Designing a nanobody against PqqD

The target is coenzyme PQQ synthesis protein D (PqqD): MTVKLRKGIAVTTTEYGGVLLDEKDGSYWQLNDTSIIVVETLAAGQTPEAAVERIVAEFDVERAEAEADVAQLTQQLVEAKILRP

The starting nanobody is: EVQLVESGGGLVQPGGSLRLSCAASGRTFSILVMAWYRQAPGKGRELVAGILRNIGIFYADSVKGRFTISRDNAKNTLYLQMNSLRPEDTAVYYCAAIDYSSDSLDPSNEDNYAYWGQGTLVTVSS

Structure prediction before any mutation:
Amino acid sequence: MTVKLRKGIAVTTTEYGGVLLDEKDGSYWQLNDTSIIVVETLAAGQTPEAAVERIVAEFDVERAEAEADVAQLTQQLVEAKILRP
Amino acid sequence: EVQLVESGGGLVQPGGSLRLSCAASGRTFSILVMAWYRQAPGKGRELVAGILRNIGIFYADSVKGRFTISRDNAKNTLYLQMNSLRPEDTAVYYCAAIDYSSDSLDPSNEDNYAYWGQGTLVTVSS
């Protein structure tokens, strides 16, 4: 199943890392390293598997752990109304 | 419903450290944001730091680099590690939470928070 950013949510990369912005109220969050990869990958229309590949390549983690982390983070992003199915 | 209980406040000298804890109980699965607010004598409450699930963190400019927010999901406990404390950090510190029913996750809008703890006093004084 493909997910997308909800309308009005923007993600940008700064010299300090990824930032998630809600354009309606101007609020923002500093994304952690894993969240940056997952959100950017899915927002570009790519698959969760592509996010796993990027995480495994950039961090010293096992694939099974990265797969669990991506799945959990994707679910949390949907529950937080940042991603939509 | 969710209950929040803060602990860890006390008297500390300038430059010292304290770690605050906030134990959450009840329907904790519904919580999206947990945050620390503080209220100095004679002032309004202000946001100190917030955490959005495993996704992201917010710090007020006045505490960046000195304070660290963290969450232990297994214990349903929110922490605030406060280092390099200053007299202006003296305040009652409150734990607060936004649940899934809110239309906004803006951590700086007090109206978004459905749950508040009772507060724990931090005094920074020589």

The site spans the target's strand residues S27 to L31, a helix bearing Q76, E79 and A80, and nearby loops. Numbering runs sequentially along each chain, without an antibody scheme. Every structure and binding outcome here is computed rather than measured.

Problem. In CDR2, I51 grazes target W29, while N54 lies against target Q76 and makes backbone hydrogen bonds to it and N32. So if I introduce I51→S/N54→L, does predicted binding go down?

Solution. Yes, it drops sharply, and no reliable pose emerges. Leucine may suit that polar patch poorly, though either replacement could be responsible. The start remains the working design.

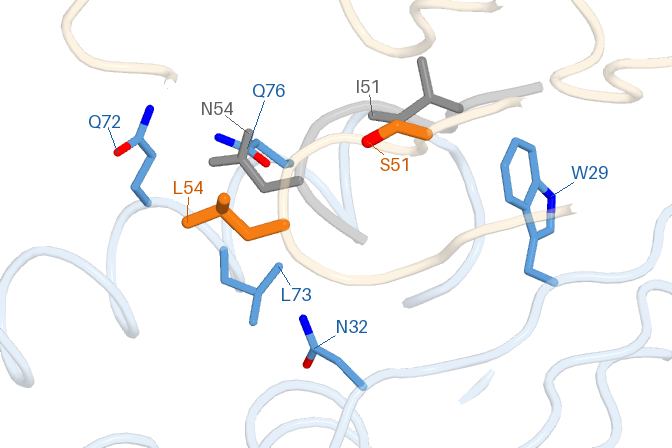
I51→S/N54→L near target W29, N32 and Q76, with old side chains gray, new ones orange and target residues blue. The close-ups each come from a single predicted structure, whose polar contacts are dashed; the text goes by what most predictions agree on, which may be fewer bonds.

Problem. V33 in CDR1 and P107 in CDR3 both rest on target W29. Does V33→I/P107→T make the nanobody a weaker predicted binder?

Solution. No, a stronger one, and we keep both. Each still meets W29, perhaps fitting its broad ring better, though their effects cannot be separated. Binder N54 gains a hydrogen bond to target Q72, binder L105 shifts from target A80 to I82, and binder S104 loses its bond to target D25.

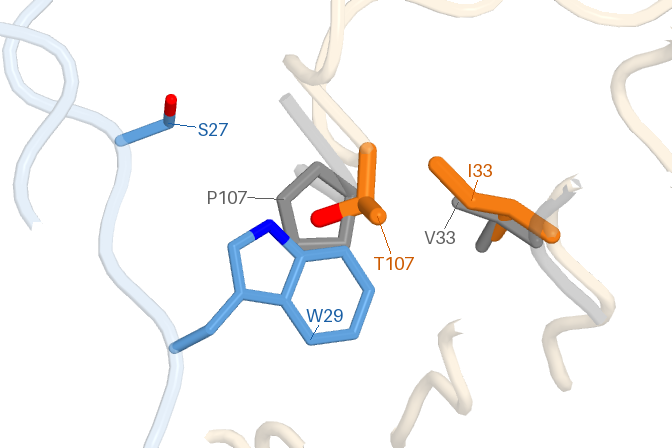
V33→I/P107→T beside target S27 and W29.

Problem. F58 in CDR2 lies against target Y28 and W29. Is F58→A expected to increase affinity?

Solution. Yes, an increase is expected, and it joins the working design. Alanine retains only the W29 contact. In CDR3, D103 gains a backbone hydrogen bond to target K24, S104 regains target D25, and D106 no longer holds its negative charge close to D25. The benefit may therefore be indirect.

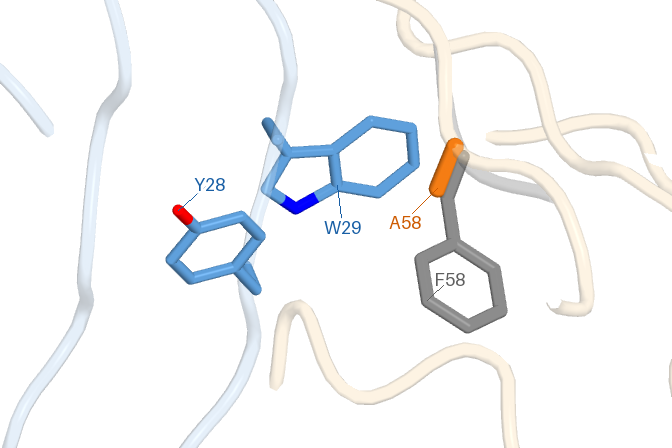
F58→A beside target Y28 and W29.

Problem. Binder I57 pairs backbone to backbone with target Q30, and binder A58 touches target W29. If I introduce I57→S/A58→Y, does predicted binding go down?

Solution. No, it holds about steady, and we keep neither. Serine preserves the backbone bond, which needs no particular side chain, and tyrosine reaches target Y28 and W29. A ring at 58 is thus tolerable, at least alongside S57.

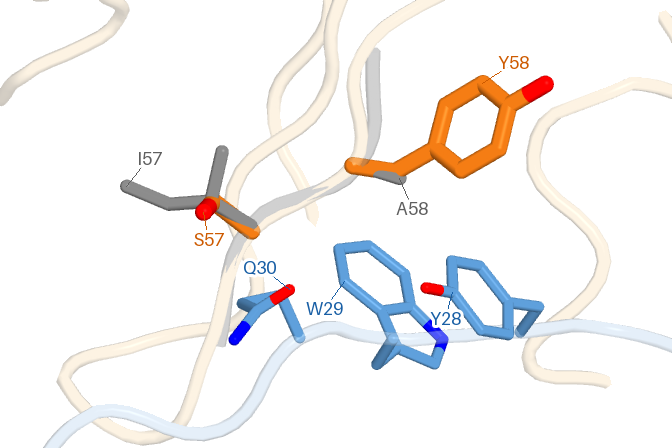
I57→S/A58→Y with target Y28, W29 and Q30.

Problem. In CDR2, L52 leans on target W29, while R53 lies along target Q76 and forms a salt bridge with E79. Does L52→V/R53→S make a weaker predicted binder?

Solution. Yes, far weaker, with no dependable pose, so both are dropped. Shortening these side chains plausibly sacrifices hydrophobic contact and charge pairing together.

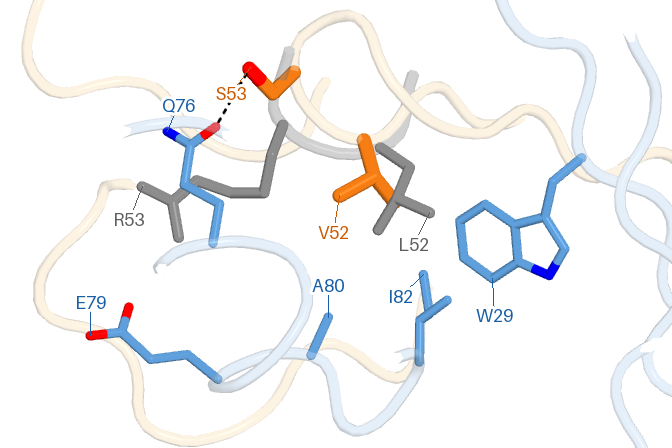
L52→V/R53→S with target W29, Q76 and E79.

Problem. Binder A58 touches target W29, and L105 in CDR3 meets target I82 and makes a backbone hydrogen bond to D25. Is A58→I/L105→T expected to increase affinity?

Solution. No, a large decrease is expected, and the working design stands. Isoleucine reaches target Y28 and W29, but threonine only skims the surface, and binder D103 loses target K24. Lost leucine packing is a likely cause, though this step does not isolate it.

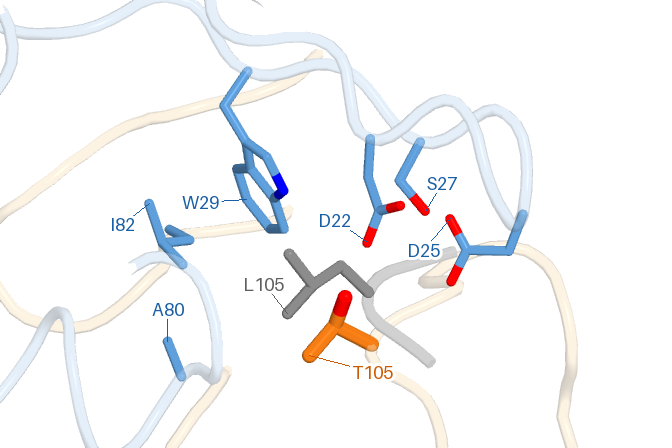
L105→T among target D25, W29, A80 and I82.

Problem. S104 in CDR3 hydrogen-bonds to target D25. So if I introduce S104→R, does predicted binding go down?

Solution. Yes, steeply, so serine stays. Despite its opposite charge, arginine hardly reaches D25, and the backbone bonds from binder N54 to target S35 and binder D103 to target K24 disappear. The spot probably suits a short hydrogen-bond donor.

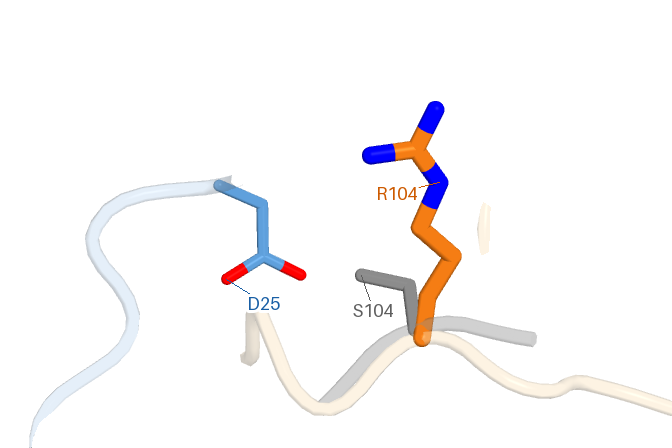
S104→R beside target D25.

Problem. Binder L52 rests on target W29, and Y100 in CDR3 just brushes target E79. Does L52→H/Y100→F weaken predicted binding?

Solution. Yes, greatly, and neither is kept. With no trustworthy pose, we can only suspect that polar histidine substitutes poorly for leucine against the tryptophan.

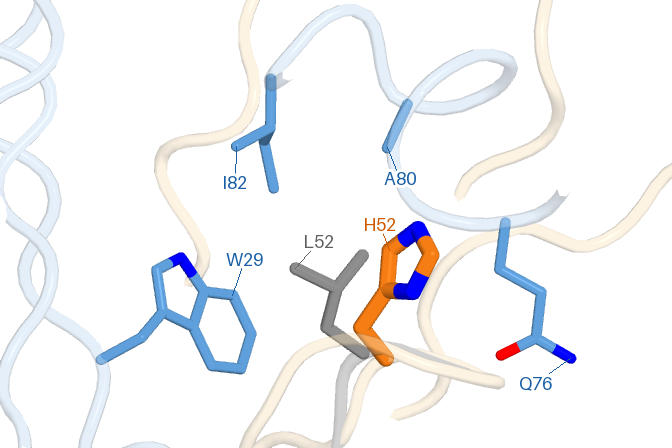
L52→H, overlaid on the earlier design's pose, near target W29, A80 and I82.

Problem. L32 in CDR1 contacts target A80, and binder L105 contacts target I82 and D25. Is L32→S/L105→S expected to increase affinity?

Solution. No, a large decrease is expected, with no convincing pose, and both leucines stay. Small polar serines presumably leave the hydrophobic patch at A80 and I82 uncovered.

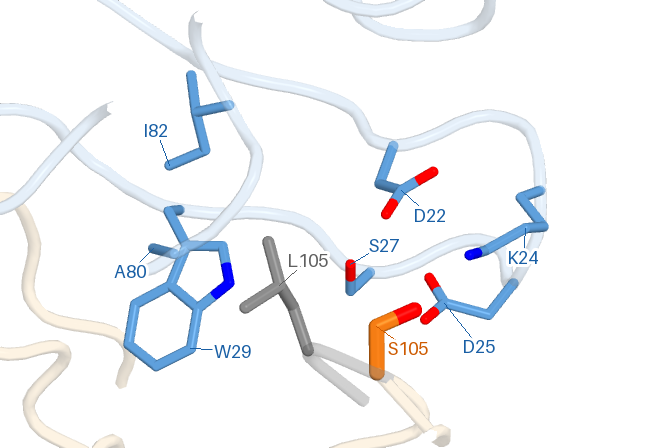
L105→S, overlaid on the earlier design's pose, near target D25, A80 and I82.

Problem. Binder I57 bonds to the backbone of target Q30, and binder Y100 hardly meets target E79. If I introduce I57→T/Y100→L, does predicted binding go down?

Solution. No, it goes up, and both enter the working design. Threonine keeps the backbone bond, and leucine settles against E79. That packing may help, as may threonine's liking for extended backbones, but neither earns the credit alone.

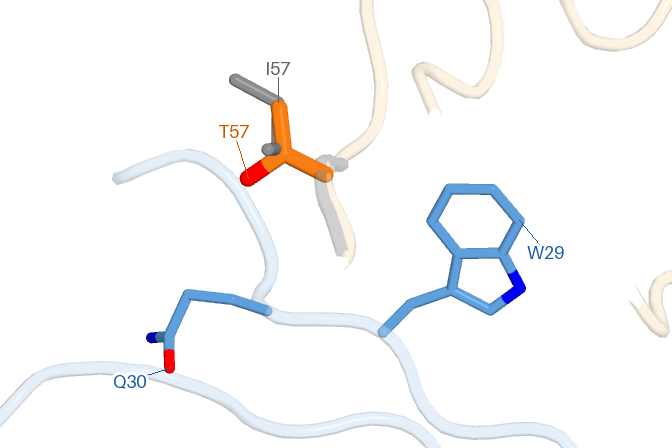
I57→T beside target W29 and Q30.

Problem. G56 in CDR2 sits lightly over target W29 through N32. Does G56→A make a weaker predicted binder?

Solution. No, predicted binding is about unchanged, and glycine stays. The methyl group meets target W29 and L31, but binder N54 loses target S35 and binder L100 loses target E79. Gains and losses seem to cancel.

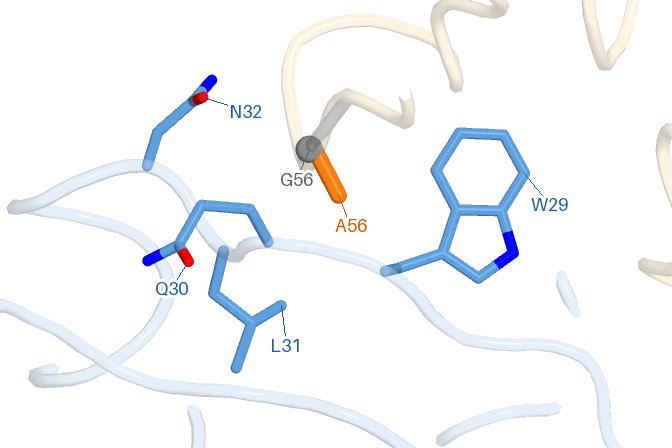
G56→A with target W29, Q30, L31 and N32.

Problem. Binder I51 makes only glancing contact with target W29. Is I51→Y expected to increase affinity?

Solution. No, a decrease is expected, so isoleucine stays. Tyrosine engages W29 no better, while binder N54 exchanges its bond to target Q72 and its backbone bond to Q76 for a different Q76 hydrogen bond. Position 51 may help shape the loop.

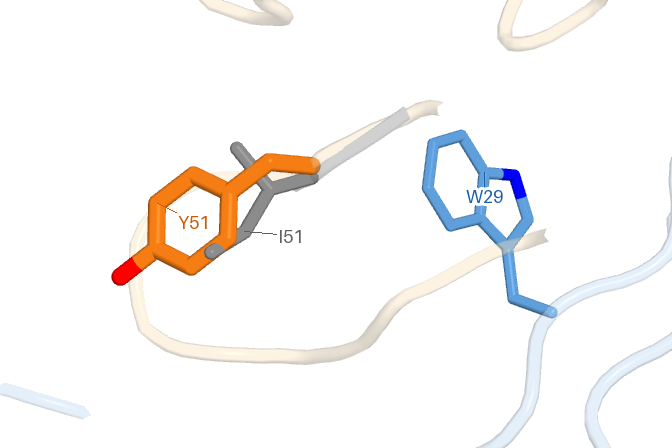
I51→Y near target W29.

Problem. Binder N54 hydrogen-bonds to target Q72 and makes backbone bonds to N32, S35 and Q76, while binder A58 touches target W29. So if I introduce N54→F/A58→V, does predicted binding go down?

Solution. Yes, it falls a long way, no credible pose remains, and we keep neither. Like leucine earlier, phenylalanine probably disrupts this polar network, although neither is tested alone.

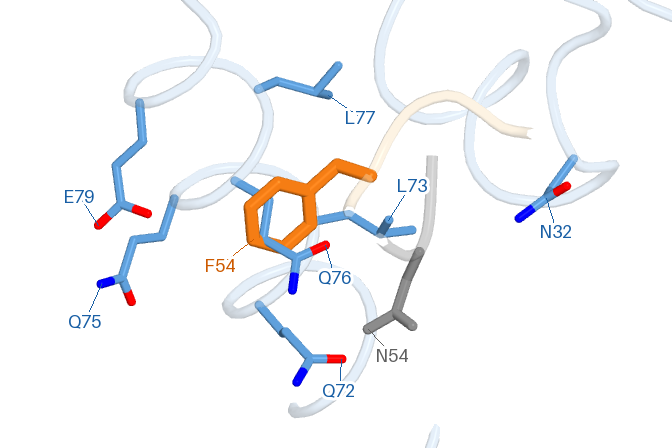
N54→F, overlaid on the earlier design's pose, near target N32, Q72 and Q76.

Problem. In CDR2, G50 grazes target W29 and A58 rests against it. Does G50→L/A58→K make a weaker predicted binder?

Solution. Yes, much weaker, and the working design is unchanged. There is no reliable pose to inspect, but added bulk may crowd the tryptophan or distort the nanobody.

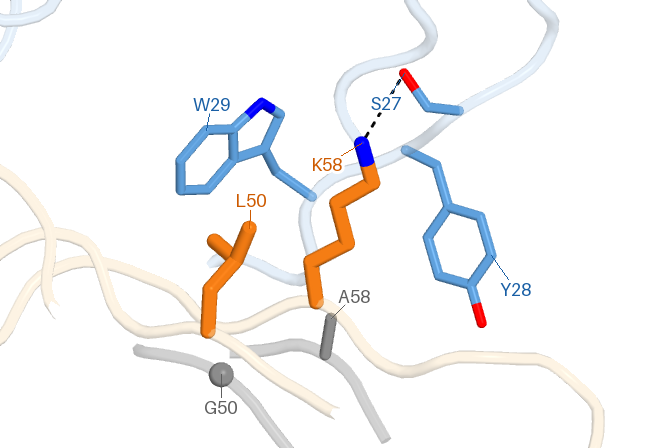
G50→L/A58→K with target S27, Y28 and W29.

Problem. Binder L105 now lies against target I82 and makes a backbone hydrogen bond to W29. Is L105→Q expected to increase affinity?

Solution. No, a decrease is expected, and leucine stays. Glutamine hydrogen-bonds with target D25 and A80 but leaves I82, and binder D103 loses a salt bridge with target K81. As the threonine and serine variants also suggest, polar contacts seem a poor trade for leucine's packing.

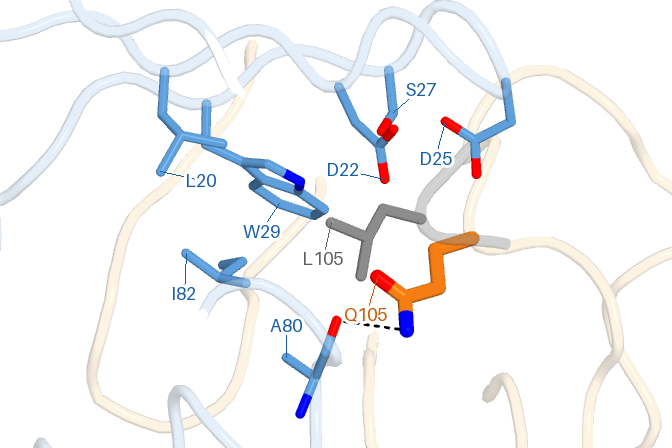
L105→Q among target D25, W29, A80 and I82.

Problem. Binder R53 lies along target Q76 and pairs with the charge of E79. If I introduce R53→T, does predicted binding go down?

Solution. Yes, it drops heavily, so arginine stays. Threonine still touches Q76, but the salt bridge is gone, and binder N54 loses hydrogen bonds to target Q72 and Q76. Arginine probably both supplies charge and steadies its neighbor.

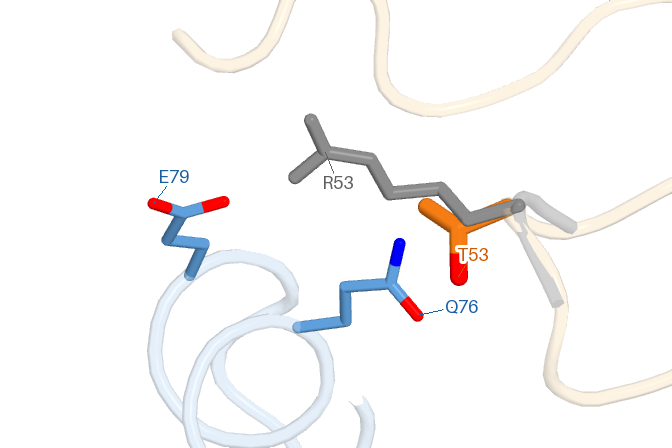
R53→T beside target Q76 and E79.

The best design in the series carries V33→I/I57→T/F58→A/Y100→L/P107→T and is predicted to bind far better than the start, with a confidently modelled interface: EVQLVESGGGLVQPGGSLRLSCAASGRTFSILIMAWYRQAPGKGRELVAGILRNIGTAYADSVKGRFTISRDNAKNTLYLQMNSLRPEDTAVYYCAAIDLSSDSLDTSNEDNYAYWGQGTLVTVSS

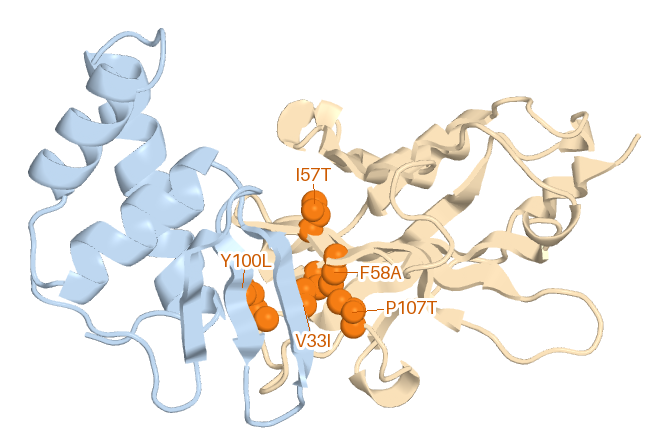
The whole final complex, with PqqD pale blue, the nanobody pale orange and side chains that differ from the start as orange spheres.

What, then, does PqqD want from a binder? The predictions favor a CDR2 with arginine at 53 for target E79, asparagine at 54 for the polar patch around target Q72 and Q76, and backbone pairing from 55 and 57 to target N32 and Q30. They favor surrounding target W29 with binder I33, L52, A58 and T107, and covering target L77, A80 and I82 with the hydrophobic binder residues L32, I55 and L105. In CDR3, they prefer serine at 104 for target D25, and leucine at 100 when it comes with T57.

They disfavor removing the charge at binder position 53, a polar residue at 105, arginine at 104 and tyrosine at 51. Less certainly, since these replacements come only in pairs, they also argue against hydrophobic residues at 54, bulk at 50 and giving up leucine at 32 or 52.